User: The target is a bacterial DapH/DapD/GlmU-related protein: MNIGSRTALGPGTKILTANHDLSDPLQRAGAVIHQGVTIGKGCWIGANVTILPGVTIADGSVIGAGAVITKDTPPHSLSAGVPAVKIKDLPR

The starting nanobody, numbered sequentially along the chain: DVQLVESGGGLVQPGGSLRLSCAYSGSGSIVLVVDWYRQAPGKERELVAGILLVSLGEADSTNYADSVKGRFTISRDSAKNTVYLQMNSLKPEDTAVYYCNADVDTGYGVRDYWGQGTQVTVSS

Backbone model:
Amino acid sequence: MNIGSRTALGPGTKILTANHDLSDPLQRAGAVIHQGVTIGKGCWIGANVTILPGVTIADGSVIGAGAVITKDTPPHSLSAGVPAVKIKDLPR
Amino acid sequence: DVQLVESGGGLVQPGGSLRLSCAYSGSGSIVLVVDWYRQAPGKERELVAGILLVSLGEADSTNYADSVKGRFTISRDSAKNTVYLQMNSLKPEDTAVYYCNADVDTGYGVRDYWGQGTQVTVSS
Repeated sequence: MNIGSRTALGPGTKILTANHDLSDPLQRAGAVIHQGVTIGKGCWIGANVTILPGVTIADGSVIGAGAVITKDTPPHSLSAGVPAVKIKDLPR
Repeated sequence: DVQLVESGGGLVQPGGSLRLSCAYSGSGSIVLVVDWYRQAPGKERELVAGILLVSLGEADSTNYADSVKGRFTISRDSAKNTVYLQMNSLKPEDTAVYYCNADVDTGYGVRDYWGQGTQVTVSS
């Protein structure tokens, strides 16, 4: 996991870097798979955000509280919701 | 809920100046970004300027529509919960109702709010 400079993380935010292989229908919580998370520079991440394994939060991202980030975020953008979607571009 | 109140509009001659204010109020919420939009009669609402309020940088991050660059300046006074739009060198084509819009972190998501608008009329 990597976090860029001038990035703020809100309280209760969870960064998930492990998951399970799902291929066995008799045990969906199979072997542990590790996928890193990268958080760029100059981000503002709200409270109680959940960031899923393998996600990149691009530079200048603003993430609304309570969001679940399931995919990479675009740079200099506001994202929110469950699953999170881009709401708008932000001033650089 | 967050409330936005615009003020500072009025009638001004070409070349004149006005300063618009967008006062925002509400508890338990974080205002993330404030944009000024304008809408002239018979035209679509257009973005004029925006300011990011949650930047950790030394200077505020701002953007401007090409038509207002160099003439308009967006700024804030966080102690007063107010965003300003300083409009210099006003032209008749700047005539419009000006609206502020804020994206707000409510603690469980992001919601936007609009003010009621303030009329700016540039006429000789």

The structures and binding outcomes here are all in silico predictions, not measurements.

Does T106N/D112N compromise binding relative to the starting design? The binder's Thr106 and Asp112, both in CDR3, have no steady contact with the target.

Reply: No, it's a predicted improvement, and this design becomes the running best. Neither asparagine makes a steady contact either, so the contacts don't explain the gain, and neither mutation can be credited alone.

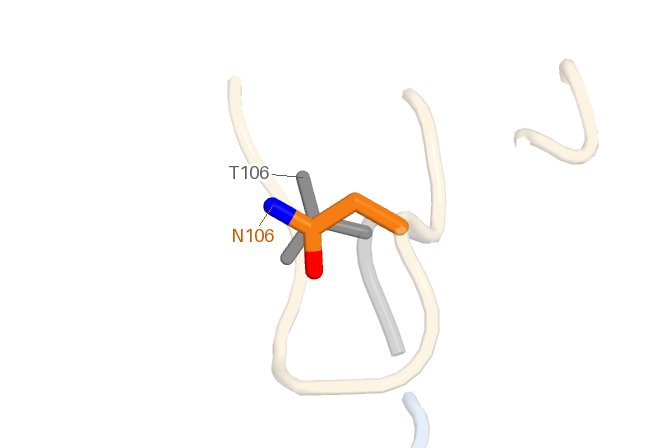
T106N, with no target residue near enough to draw; close-ups show old side chains in gray, new ones in orange and target residues in blue. Each close-up shows one of several predicted models, with close polar atoms joined by dashes; some don't hold up in repeat predictions, and the text doesn't count them.

User: Consider L56R/G109R. Leu56 in CDR2 rests against the target's Arg6, Thr7 and Ala8, while Gly109 in CDR3 grazes its Ala65. Does the pair raise, lower or preserve binding?

Reply: It lowers predicted binding. Arg56 only brushes Arg6, and Arg109 only brushes Ala65. The binder's Val110 gains contact with the target's Gly64, but Val54 loses the target's Val62, and Ser61 loses its hydrogen bond to the backbone of the target's Arg92. Like charges at Arg56 and Arg6 may repel, though either mutation could be responsible.

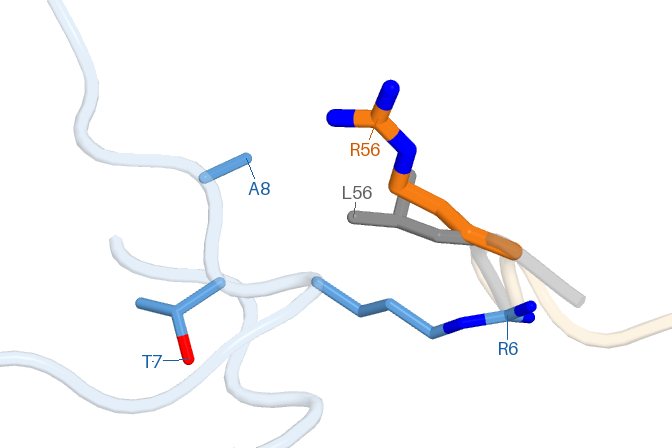
L56R with the target's Arg6, Thr7 and Ala8.

User: Val54 in CDR2 sits against the target's Trp44 and Val62. How does V54W affect recognition?

Reply: Predicted recognition suffers badly, and the binder has no reliable placement on the target. The large indole ring probably cannot fit where a compact valine does.

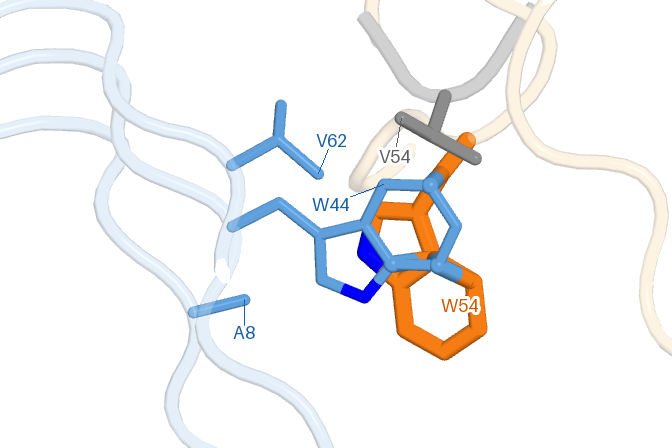
V54W with the target's Ala8, Trp44 and Val62.

User: Should I expect G107E/Y108F to leave binding intact or change it? Both CDR3 residues only skim the target's Ala65.

Reply: Expect a large change for the worse. Neither new residue holds a steady contact. The binder's Asp105 gains contact with the target's Gly64, while Asp103 stops packing against the target's Lys88. The loop may depend on glycine's flexibility or tyrosine's hydroxyl, but this design cannot separate the two.

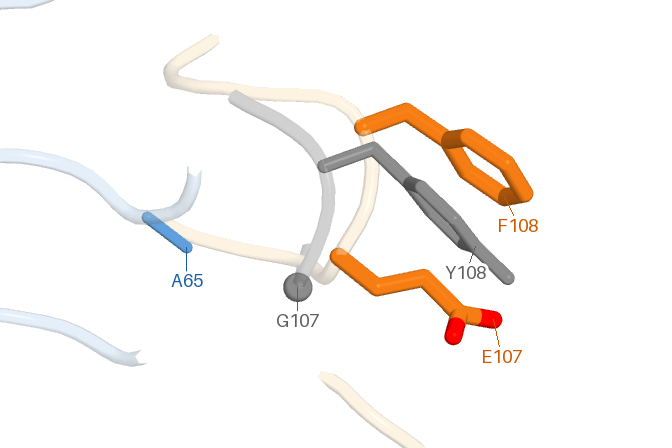
G107E/Y108F with the target's Ala65.

User: In the running best, Asp105 of CDR3 lies against the target's Trp44 and Ala65 and hydrogen-bonds to the Ala65 backbone. Does D105Y compromise binding?

Reply: Yes, severely, according to the prediction, which finds no dependable bound arrangement. A short polar residue can nestle close to a backbone, whereas tyrosine is probably too bulky to keep that geometry.

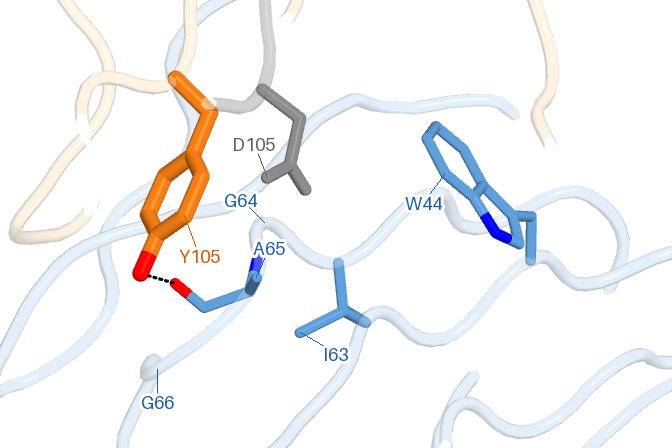
D105Y with the target's Trp44, Ile63, Gly64, Ala65 and Gly66.

User: Take L52Y/G107L. Leu52 in CDR2 leans on the target's Leu90, and Gly107 grazes its Ala65. Does binding rise, fall or hold?

Reply: Predicted binding falls sharply, and the binder's position becomes uncertain. Tyrosine may crowd a snug leucine-to-leucine contact, or CDR3 may need glycine at 107. Both designs that replace Gly107 fare much worse, but each carries a second mutation.

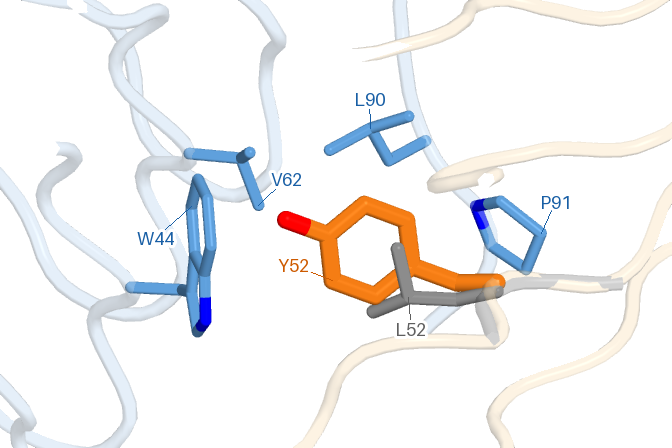
L52Y, laid onto the earlier design's pose, with the target's Trp44, Val62, Leu90 and Pro91.

User: Leu32 in CDR1 also touches the target's Trp44 and Val62. Can you help me understand the effect of L32N on recognition?

Reply: Recognition is predicted to be far poorer, with no convincing complex. Asparagine is near leucine in size but polar, and this hydrophobic patch probably offers its amide little to replace the hydrogen bonds it makes with water.

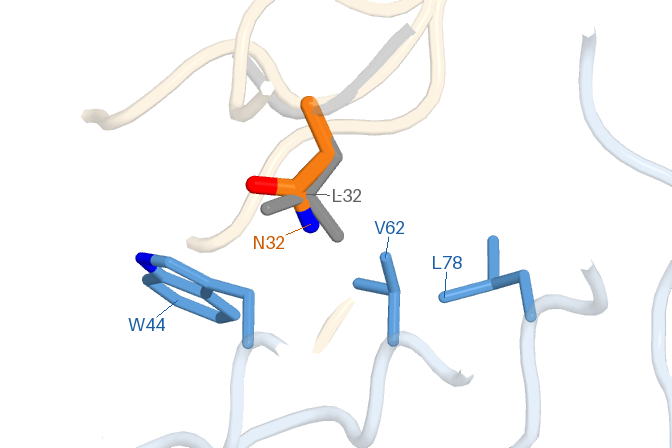
L32N, laid onto the earlier design's pose, with the target's Trp44, Val62 and Leu78.

User: Would I30L/L32M leave binding intact? Ile30 in CDR1 contacts the target's Trp44, alongside Leu32 on Trp44 and Val62.

Reply: No, modelled binding becomes much worse, and no trustworthy placement emerges. Both replacements are hydrophobic, so shape seems to matter as well. The longer, more flexible methionine may fit poorly, although I30L could contribute.

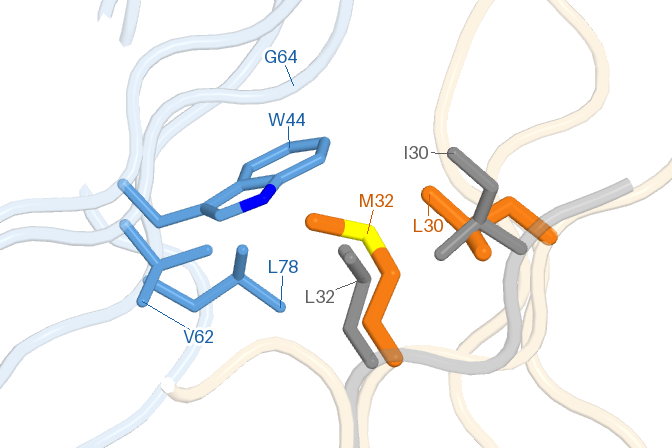
I30L/L32M with the target's Trp44, Val62, Gly64 and Leu78.

User: Does G109R by itself compromise binding? Gly109 makes just that glancing contact with the target's Ala65.

Reply: Yes, predicted binding is weaker. Arg109 still only grazes Ala65, and the binder's Ser61 again loses its hydrogen bond to the target's Arg92 backbone. Replacing glycine may strain CDR3 and shift the binder. Since this mutation hurts alone, the earlier L56R/G109R result cannot be pinned on Arg56.

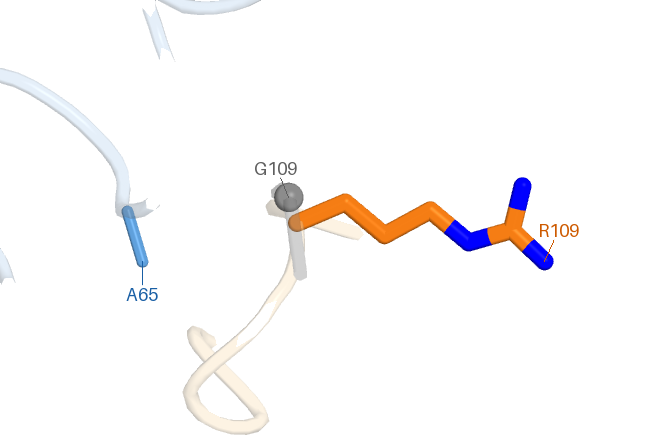
G109R with the target's Ala65.

User: Consider L32F, at the leucine facing the target's Trp44 and Val62. Does it raise, lower or preserve binding?

Reply: It greatly lowers predicted binding, leaving the docking uncertain. Phenylalanine is hydrophobic, but its rigid ring is likely too large. Together with the asparagine and methionine designs, this suggests a site that needs both leucine's shape and its nonpolar character.

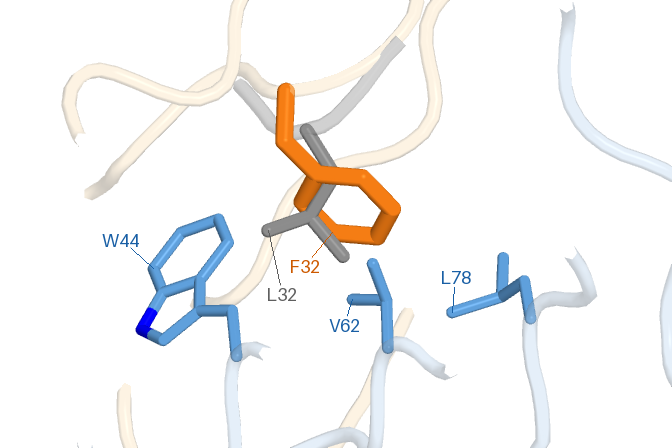
L32F with the target's Trp44, Val62 and Leu78.

User: What does L32F/G109S do to recognition? It alters that same leucine and the glycine near the target's Ala65.

Reply: Predicted recognition suffers heavily, again without a credible bound position. L32F is enough to cause that, so all we learn about Ser109 is that it offers no rescue.

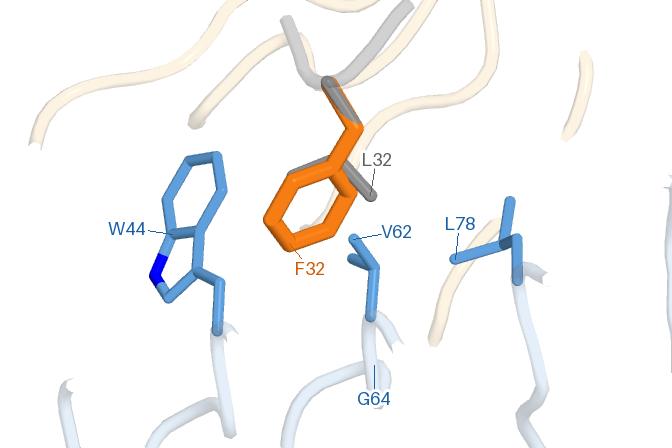
L32F, from L32F/G109S, with the target's Trp44, Val62, Gly64 and Leu78.

User: Should I expect D105G to change binding? It replaces the aspartate that touches the target's Trp44 and hydrogen-bonds to its Ala65 backbone.

Reply: Yes, predicted binding is far worse, and the binder finds no settled position. Glycine removes the side chain and may loosen the loop. With both a larger and a smaller residue faring badly, aspartate's particular reach and polarity appear to matter.

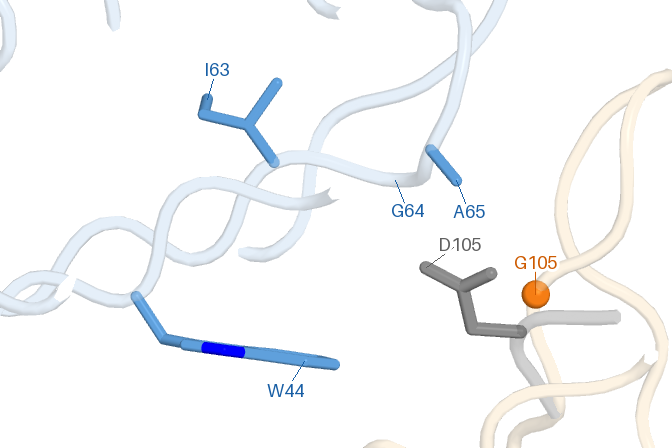
D105G with the target's Trp44, Ile63, Gly64 and Ala65.

User: Gly57 in CDR2 has no lasting contact with the target. Does G57D compromise binding relative to the running best?

Reply: No, predicted binding improves, and this design is the new running best. Asp57 forms a salt bridge with the target's Arg6. The binder's Leu56 loses contact with the target's Thr7, and Asp103 no longer packs against Lys88, though their salt bridge remains. The added charge pair probably outweighs those losses.

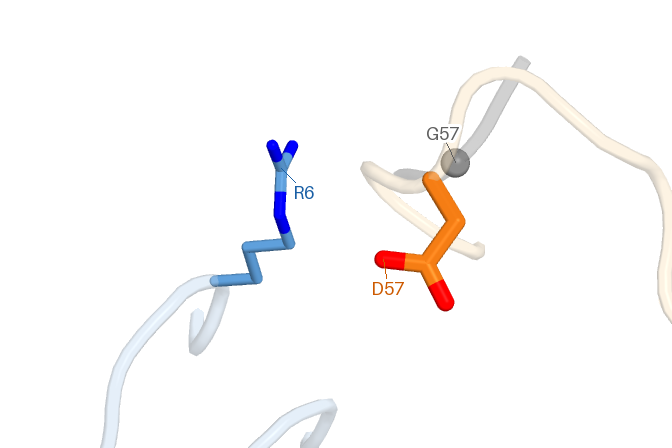
G57D with the target's Arg6.

User: Consider D35N/D103N. Asp35 in CDR1 and Asp103 in CDR3 each form a salt bridge with the target's Lys88, and Asp103 also touches its Leu78. Does binding rise, fall or hold?

Reply: It falls steeply in the prediction, with no reliable complex. Asparagine keeps aspartate's size but lacks its charge, so Lys88 probably needs an acidic partner. Whether one aspartate would suffice is untested.

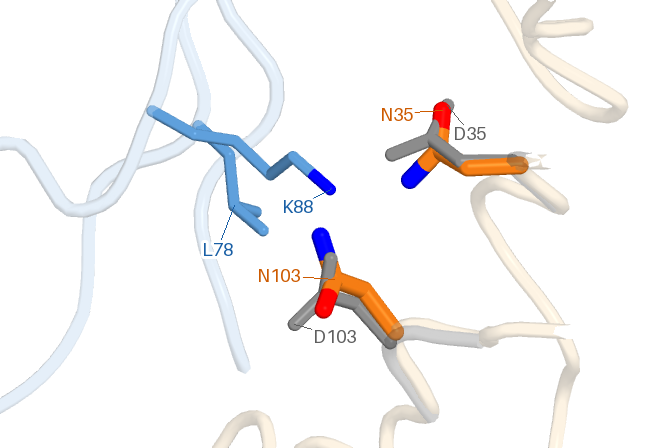
D35N/D103N, laid onto the earlier design's pose, with the target's Leu78 and Lys88.

User: Tyr108 in CDR3 only brushes the target's Ala65. How does Y108W affect recognition?

Reply: Recognition is predicted to suffer. Trp108 makes the same marginal contact, so the larger ring adds no packing, and the contacts don't explain the decline.

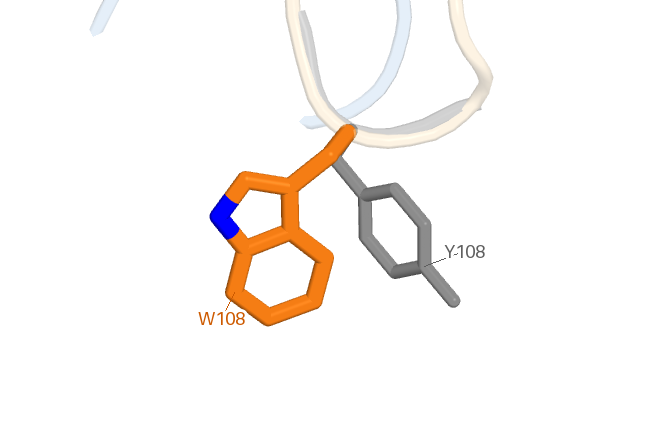
Y108W, with no target residue near enough to draw.

User: Should I expect I30Q/G50N to leave binding intact or change it? Ile30 rests on the target's Trp44, and Gly50 in CDR2 skims its Pro91.

Reply: Predicted binding stays about the same, so the running best is unchanged. Gln30 still lies against Trp44, and Asn50 now packs against Pro91, while the binder's Ser61 loses its packing against the target's Arg92. Position 30 may be exposed enough to accept a polar residue, though a gain from one mutation could mask a loss from the other.

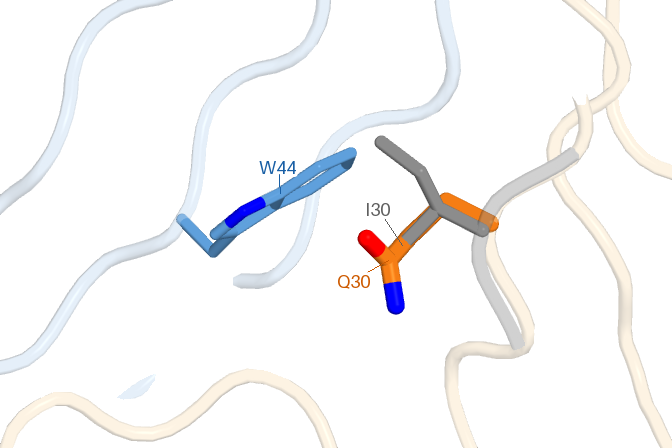
I30Q with the target's Trp44.

User: Val33 in CDR1 sits against the target's Leu90. Does V33A compromise binding?

Reply: Yes, predicted binding is much weaker, and the binder's placement is unresolved. Removing two methyl groups probably leaves a gap beside Leu90, and may also weaken the binder's own packing.

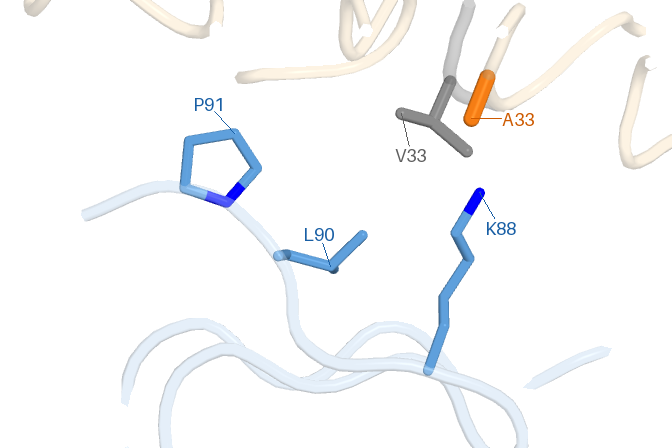
V33A with the target's Lys88, Leu90 and Pro91.

User: Consider G109P, at the glycine that grazes the target's Ala65. Does it raise, lower or preserve binding?

Reply: It lowers predicted binding by a large margin. Pro109 keeps the same faint contact, so the contacts offer no explanation. Arginine also hurts here, and proline restricts the backbone more, which suggests that CDR3 needs a conformation glycine adopts most easily.

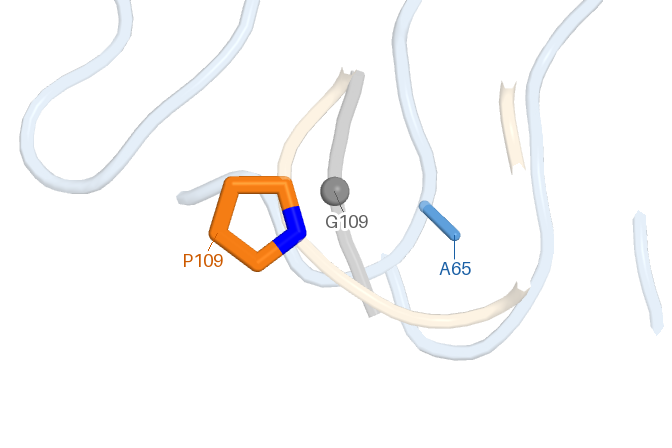
G109P with the target's Ala65.

User: Which design is best overall?

Reply: The one carrying G57D/T106N/D112N. Its predicted binding is far better than the starting design's, although the modelled interface is only moderately confident.

Its sequence is: DVQLVESGGGLVQPGGSLRLSCAYSGSGSIVLVVDWYRQAPGKERELVAGILLVSLDEADSTNYADSVKGRFTISRDSAKNTVYLQMNSLKPEDTAVYYCNADVDNGYGVRNYWGQGTQVTVSS

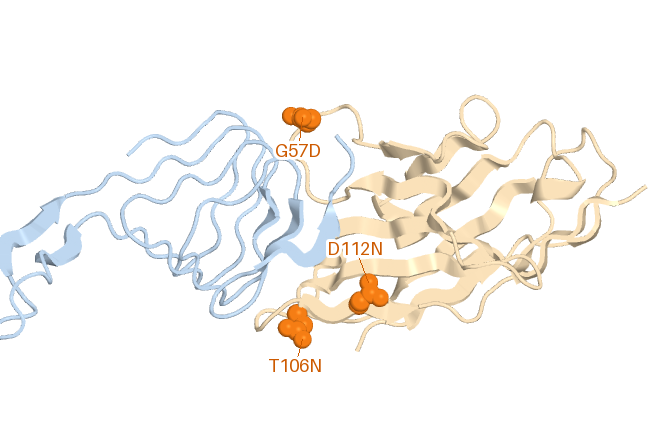
The whole final complex, with the target in pale blue, the binder in pale orange and the side chains that differ from the start as orange spheres.

User: What does this target want from a binder?

Reply: The predictions favor closely fitting aliphatic residues on its hydrophobic surface: the binder's Leu32 and Val54 against the target's Trp44 and Val62, and Val33 against Leu90. Leu52 also meets Leu90, though it is never mutated alone.

They favor acidic partners for the target's basic residues, with Asp35 and Asp103 at Lys88 and Asp57 at Arg6. They also favor the short, polar Asp105 at the target's Ala65 backbone. Further contacts, never mutated here, come from the binder's Val110 on Ala80 and Ile87, its framework Ser61 and Asn63 on Pro91, and Ser61 on Arg92. The Asn106 and Asn112 pair is worth keeping despite its unexplained benefit, and position 30 appears tolerant of glutamine, at least alongside Asn50.

The predictions argue against aromatic bulk at 32, 54 or 105, a polar residue at 32, shrinking 33 or 105, and neutralising both partners of Lys88. They also favor leaving Gly107, Tyr108 and Gly109 alone, since every design that alters this stretch of CDR3 fares worse, even though it scarcely meets the target.